# Antibody side chains at the surface of an ASCH domain-containing protein

An aspartate on a helix of the target, an ASCH domain-containing protein, faced both chains of the starting antibody Fv, its carboxylate surrounded by positive charges and hydrogen-bond donors. Nothing here was tested at the bench: all structures and binding effects were computed.

Target sequence: MNHIVYLDHKANELENLKSGEKTMIIRGAMGRRTPYGEVSVGDILYFIENKGDGLIKGAAEVKEVFNSGKLTKEESAELIEKHQDKLMLDTGLLKRFSGKRYIELFTITNFEVLEPFAFDRSKYPKMDDWLLVEDMETIKAQKT

Starting Fv: VH: QVQLQESGPGLVKPSETLSLTCTVSGFSGKVGTIHWVRQAPGKGLEWLGVIYKSGIAYYNTPFTSRLTISVDTSKNQFSLKLSSVTAADTAVYYCARKYQQAFAHWGQGTLVTVSS VL: EIVLTQSPDFQSVTPKEKVTITCRASQSISDDLHWYQQKPDQSPKLLIKHASTLESGIPSRFSGSGSGTDFTLTINSLEAEDAATYYCQQSHDYKRTFGQGTKLEIK

Here is the predicted structure of the unmutated complex.
């Protein structure tokens, strides 16, 4: 399975992946929402910045998957702090995720800088920042 | 080559504050994460704390009331302050750069002796 | 706190012998274990990261294995320059911990 994963430009998430400082991706919500339970070891993540040129620029393989049970606010914050050395969250992202009831943590390996390419987002909800994609070739933009 | 260099006074009086600086050179980007480790003479390695380029710092539990780690990202310069020192704080102090979760680069270390 | 226990504390070895050092974690740490070599009056030097990945520039006689709680550093044909203290370190938690060290001396 492939995934398109939006990274926060303001928090330098993509740059931190490129440098090897960041080796873990977080998602979280008050309920079990995508990608909770939908990511497997061996899946490929394709990275794009939420405030950029709309191009995918990197990829990595999922090495480890963690889906939490229902967490208290304190348990959520403690879990995130434990993994901060891998997550590299800035203050804004810490505030966003600390206290979410359901946390997903994805350890990645084999990060690779890609030649930038666009994709067809038309089949996906406008607000989603994590897209499930069975075949990347079906969504690659082929326009020159 | 990435190089880390610790600096500071080699002798500190009991009850005073130990102050160290770690300067990083030979790196073309901003340093993301610096950890601090110390080693008492003839003893093992003890992790003190970490600071991220965001300025967020975390400390080992015994040091939370005495330790402050800070960064000046414009200079790739990291500071450690340990207050209320005793003879038990006599050690070689290292800074280390984290890369892919391992400490890939270490400074040469600086000995700090706490003595009257 | 994740405690790492190394074995042995000390070993006197003959050159060209195979040396094995173990590290046991108090809880599962996946492969979040790294090995360092420290010679007298020197800073630690990274040898192995993520249990088994040899760091660039480190001789191939060094290898690492393990996952979970039990980890091993192996030196397949010991050389005189390998006399040093060896430490394991976990990165499973941002609060890093080290094993107590294993000192190797040449007979």
């Amino acid at each position: 399975m492939n995934h398109i994963v939006y990274l926060d430009h303001k928090a330098n998430e993509l740059e931190n992946l490129k440098s090897g400082e960041k080796t873990m991706i977080i998602r979280g919500a008050m309920g079990r929402r995508t990608p909770y339970g939908e990511v497997s070891v061996g899946d490929i993540l394709y990275f794009i910045e939420n405030k950029g040129d709309g191009l995918i620029k990197g990829a990595a393989e999922v090495k480890e998957v963690f889906n939490s049970g229902k967490l208290t606010k304190e348990e959520s914050a403690e879990l995130i702090e434990k993994h901060q050395d891998k997550l590299m969250l800035d203050t804004g992202l810490l505030k966003r995720f600390s206290g979410k009831r359901y946390i997903e943590l994805f350890t990645i390996t084999n990060f690779e800088v890609l030649e930038p390419f666009a994709f067809d987002r038309s089949k996906y909800p406008k607000m989603d920042d994590w897209l499930l994609v069975e075949d990347m070739e079906t969504i690659k933009a082929q326009k020159t | 080559q990435v190089q880390l260099q610790e600096s500071g006074p080699g002798l500190v009086k009991p009850s005073e504050t130990l102050s160290l600086t770690c300067t990083v050179s030979g790196f073309s980007g901003k340093v993301g994460t610096i950890h601090w480790v110390r080693q008492a003479p003839g003893k093992g390695l003890e992790w003190l704390g970490v600071i991220y380029k965001s300025g967020i710092a975390y400390y080992n539990t015994p040091f939370t009331s005495r330790l402050t780690i800070s960064v000046d990202t414009s200079k790739n310069q990291f500071s450690l302050k340990l207050s209320s020192v005793t003879a038990a704080d006599t050690a070689v102090y290292y800074c280390a750069r984290k890369y892919q979760q391992a400490f890939a680069h270490w400074g040469q270390g600086t000995l700090v002796t706490v003595s009257s | 706190e994740i405690v790492l226990t190394q074995s042995p504390d000390f070993q006197s070895v003959t050159p060209k012998e195979k040396v094995t050092i173990t590290c046991r974690a108090s809880q599962s740490i996946s492969d979040d274990l790294h090995w360092y070599q420290q010679k007298p009056d020197q800073s630690p030097k990274l040898l192995i990261k993520h249990a088994s990945t040899l760091e660039s520039g480190i001789p191939s006689r060094f290898s690492g294995s393990g996952s979970g709680t039990d980890f091993t550093l192996t030196i397949n044909s010991l050389e005189a320059e390998d006399a040093a203290t060896y430490y394991c370190q976990q990165s499973h938690d941002y609060k890093r911990t080290f094993g107590q060290g294993t000192k190797l001396e040449i007979k």

Numbering ran sequentially along each chain, not by an antibody scheme, with antibody residues marked heavy or light. The aspartate, target D85, met heavy H35, Y52 and K98 and light R96. Another part of the site, around target S19, G20 and E21, faced CDR-H1 and CDR-H3. Each step made one or more swaps in the parent, the best design up to that point, and was judged against it.

## Step 1: heavy K98→Y and Q101→Y

The thing to know about heavy K98→Y with Q101→Y was that the pair greatly weakened the predicted interaction. In CDR-H3, the lysine had formed salt bridges with target E21 and D85, while the glutamine hydrogen-bonded to target T23 and lay against K86. The variant could not be placed reliably, and the effects of the two swaps could not be separated.

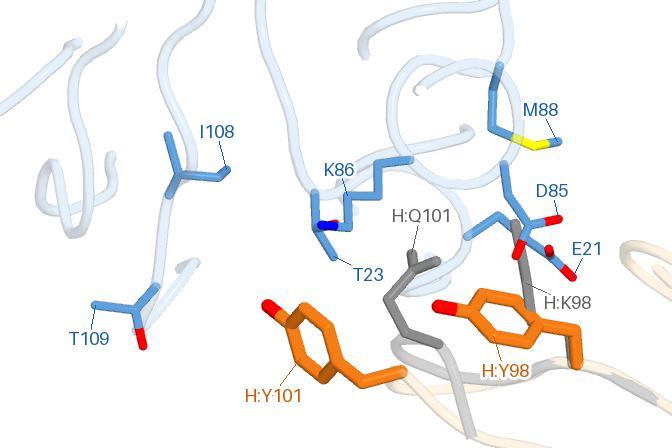
Heavy K98→Y and Q101→Y laid onto the parent's pose near target E21, T23, D85 and K86, with old side chains gray, new ones orange and target residues blue. Here and below, any dashes link polar atoms that lie close in one sampled model; the text follows the consensus of the predictions, so the two can differ.

## Step 2: heavy Y58→N

Once heavy Y58→N was made, the modelled interaction was severely undermined. This CDR-H2 tyrosine had rested on target E81 and Q84, and with asparagine no trustworthy arrangement emerged. A short amide probably could not cover the helix as the broad ring had.

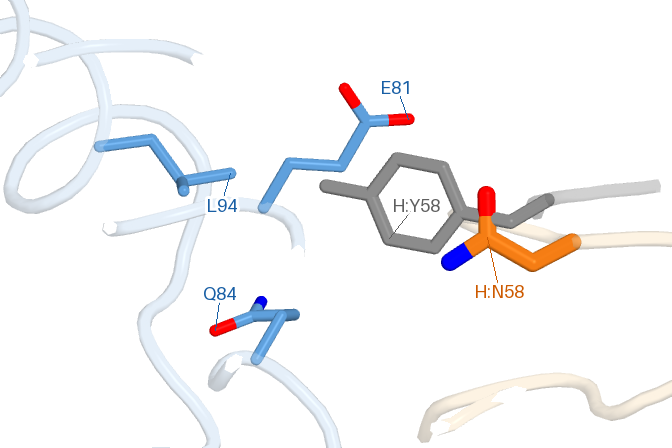
Heavy Y58→N beside target E81, Q84 and L94.

## Step 3: heavy K98→Y and light Y94→E

With heavy K98→Y and light Y94→E, predicted affinity fell far below the parent's. Besides removing the lysine's charge, this took away a CDR-L3 ring that had lain along target E81 and K82 and hydrogen-bonded to E81. Glutamate might have repelled target E81, but the complex was too uncertain to show this, and neither swap was isolated.

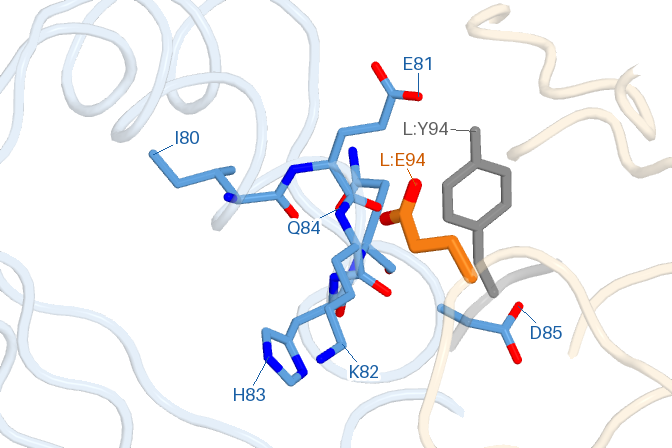
Light Y94→E laid onto the parent's pose, with target I80 through D85.

## Step 4: heavy V50→H

The finding for heavy V50→H was weaker predicted binding. Valine in CDR-H2 had only grazed target D85, whereas histidine pressed against it. Heavy Y52 lost its packing and side-chain hydrogen bond there, and heavy K53 its bond to target N16. Despite new hydrogen bonds elsewhere, the histidine seemed to have crowded out a better partner for the aspartate.

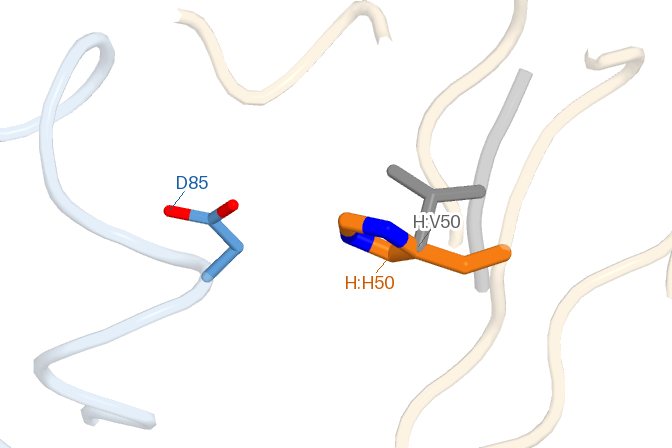
Heavy V50→H next to target D85.

## Step 5: heavy I56→V

After heavy I56→V, the computed interaction was weakened. Shorter by one carbon, this CDR-H2 side chain left target D90 for L94, while light S30 gained a hydrogen bond to target E64. Isoleucine's extra reach may have suited the target loop better.

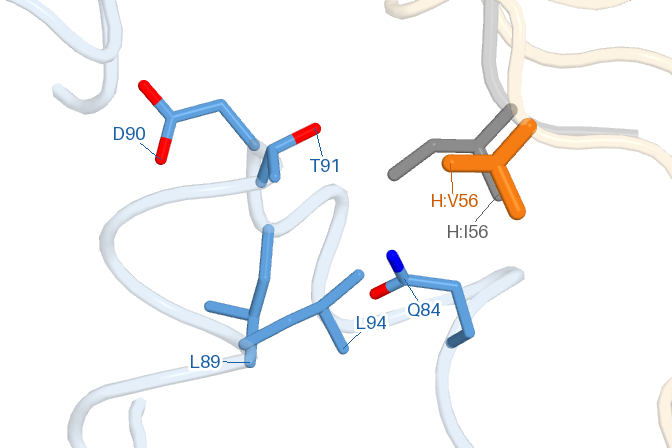
Heavy I56→V among target L89, D90, T91 and L94.

## Step 6: heavy Y99→L

The heavy Y99→L variant had much lower predicted affinity than the parent. The CDR-H3 ring had covered target S19 and G20, which leucine only brushed. The salt bridge to target E21 also passed from heavy K98 to heavy R97, suggesting a disturbance beyond the swapped residue.

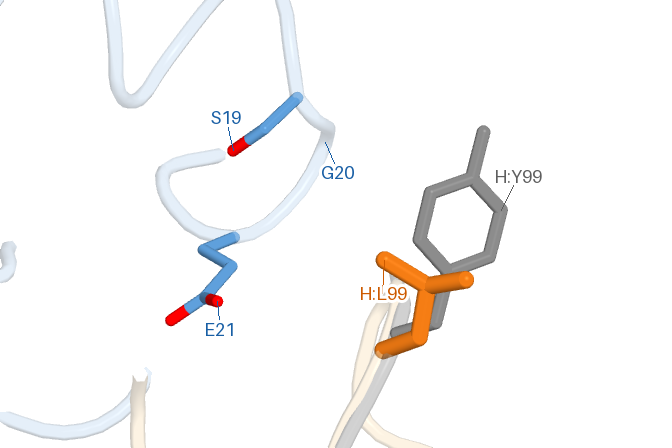
Heavy Y99→L facing target S19, G20 and E21.

## Step 7: heavy Y99→I

The point about heavy Y99→I was that it left predicted binding about the same, and the parent was retained. Isoleucine made as little contact with target S19 and G20 as leucine had, so losing the ring could not alone explain step 6. Here heavy R97 reached target E21 without displacing heavy K98, although heavy H35 and Y52 lost hydrogen bonds to target D85. The contacts did not fully explain the gap between the isomers.

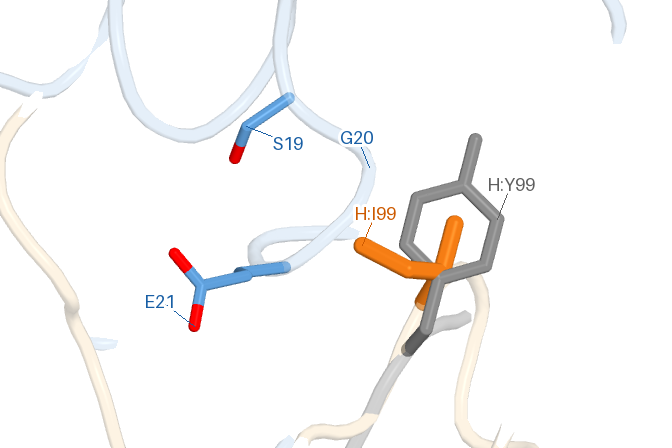
Heavy Y99→I facing target S19, G20 and E21.

## Step 8: heavy K98→N

Once heavy K98→N was in place, modelled binding was badly impaired. Short and neutral, asparagine kept no lasting hold on the target, giving up the salt bridges to E21 and D85. Heavy T33, H35 and Q100 lost hydrogen bonds too, suggesting that the lysine also helped seat its neighbours.

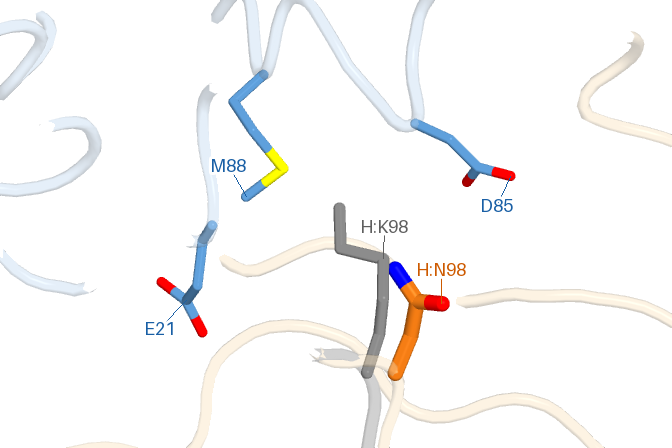
Heavy K98→N with target E21, D85 and M88.

## Step 9: light S30→Y and H50→Q

With light S30→Y and H50→Q, predicted affinity decreased relative to the parent. The CDR-L1 tyrosine settled against target E64, while the CDR-L2 glutamine, like the histidine, hardly reached target K63. Heavy T33, Q100 and Q101 lost hydrogen bonds to target E21, G20 and T23 respectively. That may have outweighed the new packing, though neither swap could be singled out.

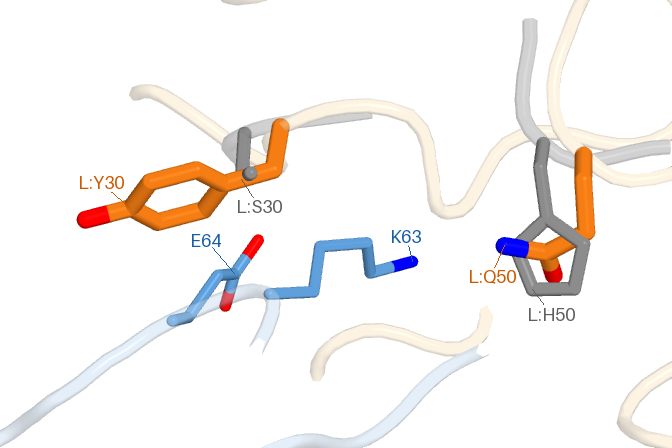
Light S30→Y and H50→Q near target K63 and E64.

## Step 10: heavy Q101→Y

What mattered about heavy Q101→Y alone was that it sharply weakened the predicted interaction. No dependable complex was obtained. The rigid ring was probably a poor fit where a flexible amide had reached target T23 and K86, and this swap could have sufficed for the decline in step 1.

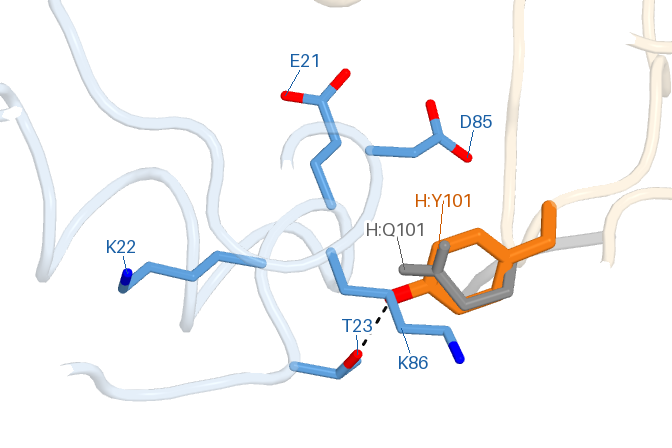
Heavy Q101→Y near target E21, T23, D85 and K86.

## Step 11: heavy K98→R

Once heavy K98→R was made, the computed interaction was greatly undermined. Arginine still formed salt bridges with target E21 and D85, but heavy H35, Q100 and Q101 lost hydrogen bonds to target D85, G20 and T23 respectively. Charge alone was apparently insufficient: the wide guanidinium group may have disturbed a space that suited slender lysine.

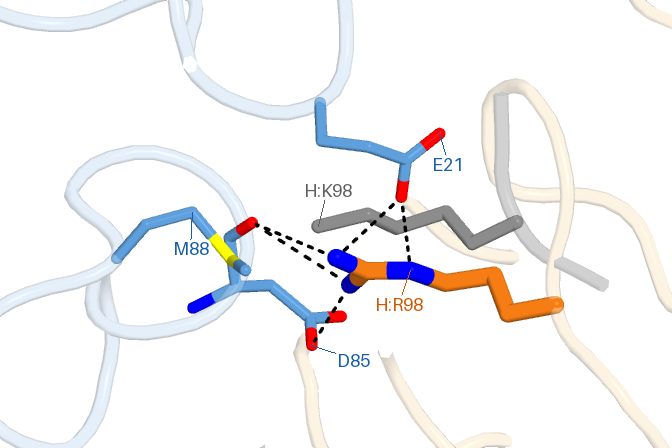
Heavy K98→R with target E21, D85 and M88.

## Step 12: light H92→D and K95→L

With light H92→D and K95→L, predicted affinity increased, and this variant became the parent. In CDR-L3, histidine had skimmed target K82, H83 and K86, whereas aspartate formed a salt bridge with K82. Light position 95 made no stable contact before or after. Around target E21, heavy T33 gained a backbone hydrogen bond and heavy R97 gained packing, while heavy K98 lost its salt bridge. The new charge pair was a plausible cause, but the swaps were never separated.

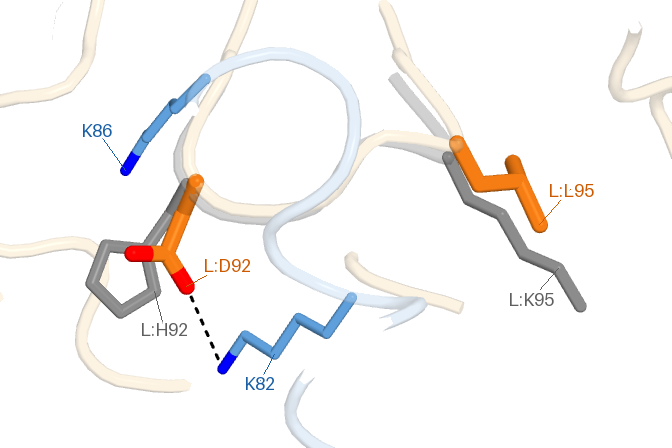
Light H92→D and K95→L with target K82 and K86.

## Step 13: heavy G32→Y

The thing to know about heavy G32→Y was that it strengthened the predicted interaction, so it was carried forward. Glycine in CDR-H1 had offered only a backbone hydrogen bond to target E21. Tyrosine kept that bond and spread its ring over target E15, S19 and E21, probably burying unused surface without costing existing contacts.

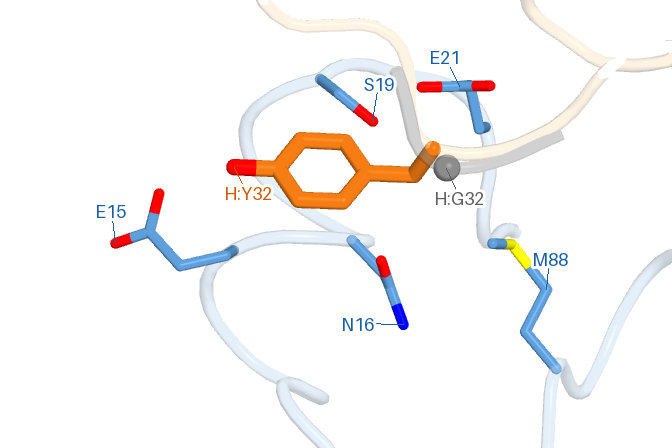
Heavy G32→Y beside target E15, N16, S19 and E21.

## Step 14: light R96→N

After light R96→N, the modelled interaction was weaker than the parent's. The CDR-L3 arginine had formed a salt bridge with target D85, which asparagine scarcely reached. Heavy Y32 and T33 also lost backbone hydrogen bonds to target E21, so the long, charged side chain may have steadied the wider interface.

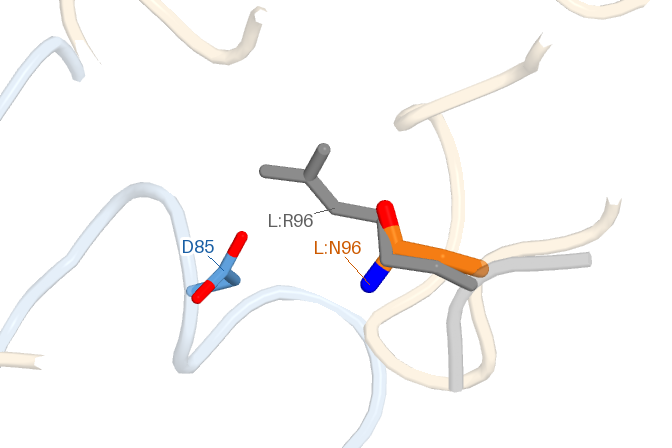
Light R96→N opposite target D85.

## Step 15: heavy R97→F and light S91→M

The variant with heavy R97→F and light S91→M had far lower predicted affinity than the parent. The CDR-H3 arginine had paired with target E21 and hydrogen-bonded to the backbone of S19; phenylalanine held neither. Light position 91 stayed marginal to target K86. Heavy K98 regained its bridge to target E21, but heavy Y32 lost its hold on target S19 and E21. Losing arginine seemed the likelier cause, though it was not tested alone.

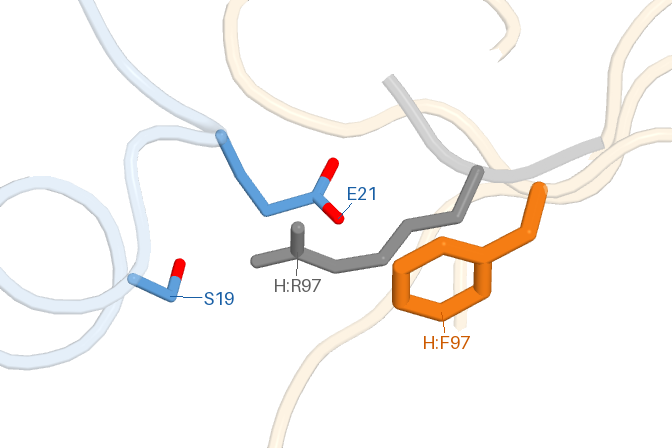
Heavy R97→F near target S19 and E21.

## Step 16: heavy Q101→P

The finding for heavy Q101→P was much weaker predicted binding. Glutamine had hydrogen-bonded to target T23 and the E21 backbone and leaned on T23 and K86. Proline merely grazed target D85, and CDR-H1 lost hydrogen bonds to target E21, despite gains elsewhere. Lacking a donor and restricting the backbone, proline probably could not reproduce the amide's fit any more than tyrosine could.

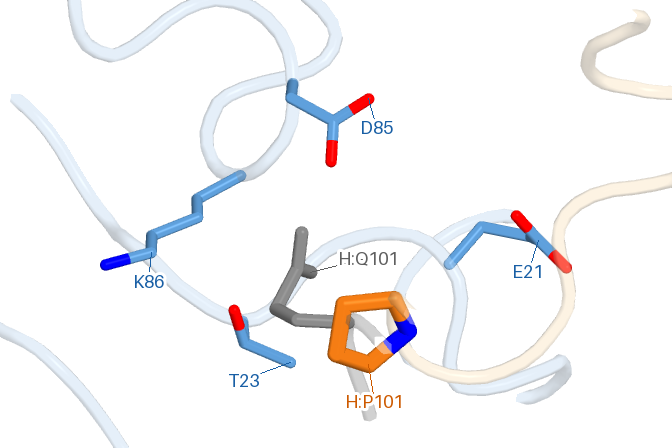
Heavy Q101→P with target E21, T23, D85 and K86.

## Step 17: heavy T33→S

Once heavy T33→S was made, the predicted interaction was strengthened, and the swap was kept. Serine in CDR-H1 preserved threonine's backbone and side-chain hydrogen bonds to target E21 while shedding a methyl group. Heavy R97 lost its packing against that glutamate, and heavy K98 its bond to the glutamate's backbone. The contacts did not explain the gain.

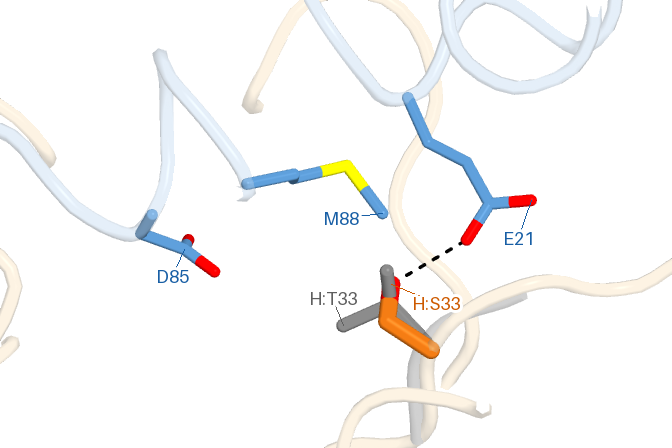
Heavy T33→S with target E21, D85 and M88.

## The resulting design

The best design came from step 17 and carried heavy G32→Y and T33→S with light H92→D and K95→L. Its predicted binding was far better than that of the starting Fv.

Final Fv: VH: QVQLQESGPGLVKPSETLSLTCTVSGFSGKVYSIHWVRQAPGKGLEWLGVIYKSGIAYYNTPFTSRLTISVDTSKNQFSLKLSSVTAADTAVYYCARKYQQAFAHWGQGTLVTVSS VL: EIVLTQSPDFQSVTPKEKVTITCRASQSISDDLHWYQQKPDQSPKLLIKHASTLESGIPSRFSGSGSGTDFTLTINSLEAEDAATYYCQQSDDYLRTFGQGTKLEIK

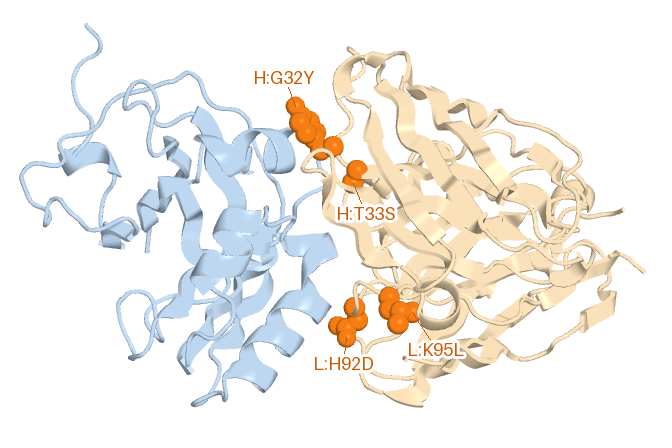
The whole final complex, with the target pale blue, the antibody pale orange and side chains that differ from the start as orange spheres.

## What this target wanted from a binder

The predictions favored positive charges facing the target's central acids: heavy K98 and light R96 at target D85, supported by hydrogen bonds from heavy H35 and Y52, and heavy R97 at target E21, beside the small hydroxyl side chain of heavy S33. The target's lysines were met by acids, with light D31, D32 and D92 pairing with target K63, K86 and K82 respectively.

Around those charges, the predictions favored tyrosine at heavy 32 and 58 to cover helical surface, isoleucine at heavy 56 to reach target D90, and glutamine at heavy 101 to bond with target T23. Light Y94 lay along target E81 and K82, though its contribution was never isolated. Heavy 99 accepted tyrosine or isoleucine, but not leucine.

The swaps to avoid were those that shortened well-placed side chains, put a ring at heavy 101, or added bulk beside target D85, even with the charge preserved. A new contact was not enough to raise predicted affinity when the surrounding hydrogen bonds to target G20, E21, T23 or D85 gave way.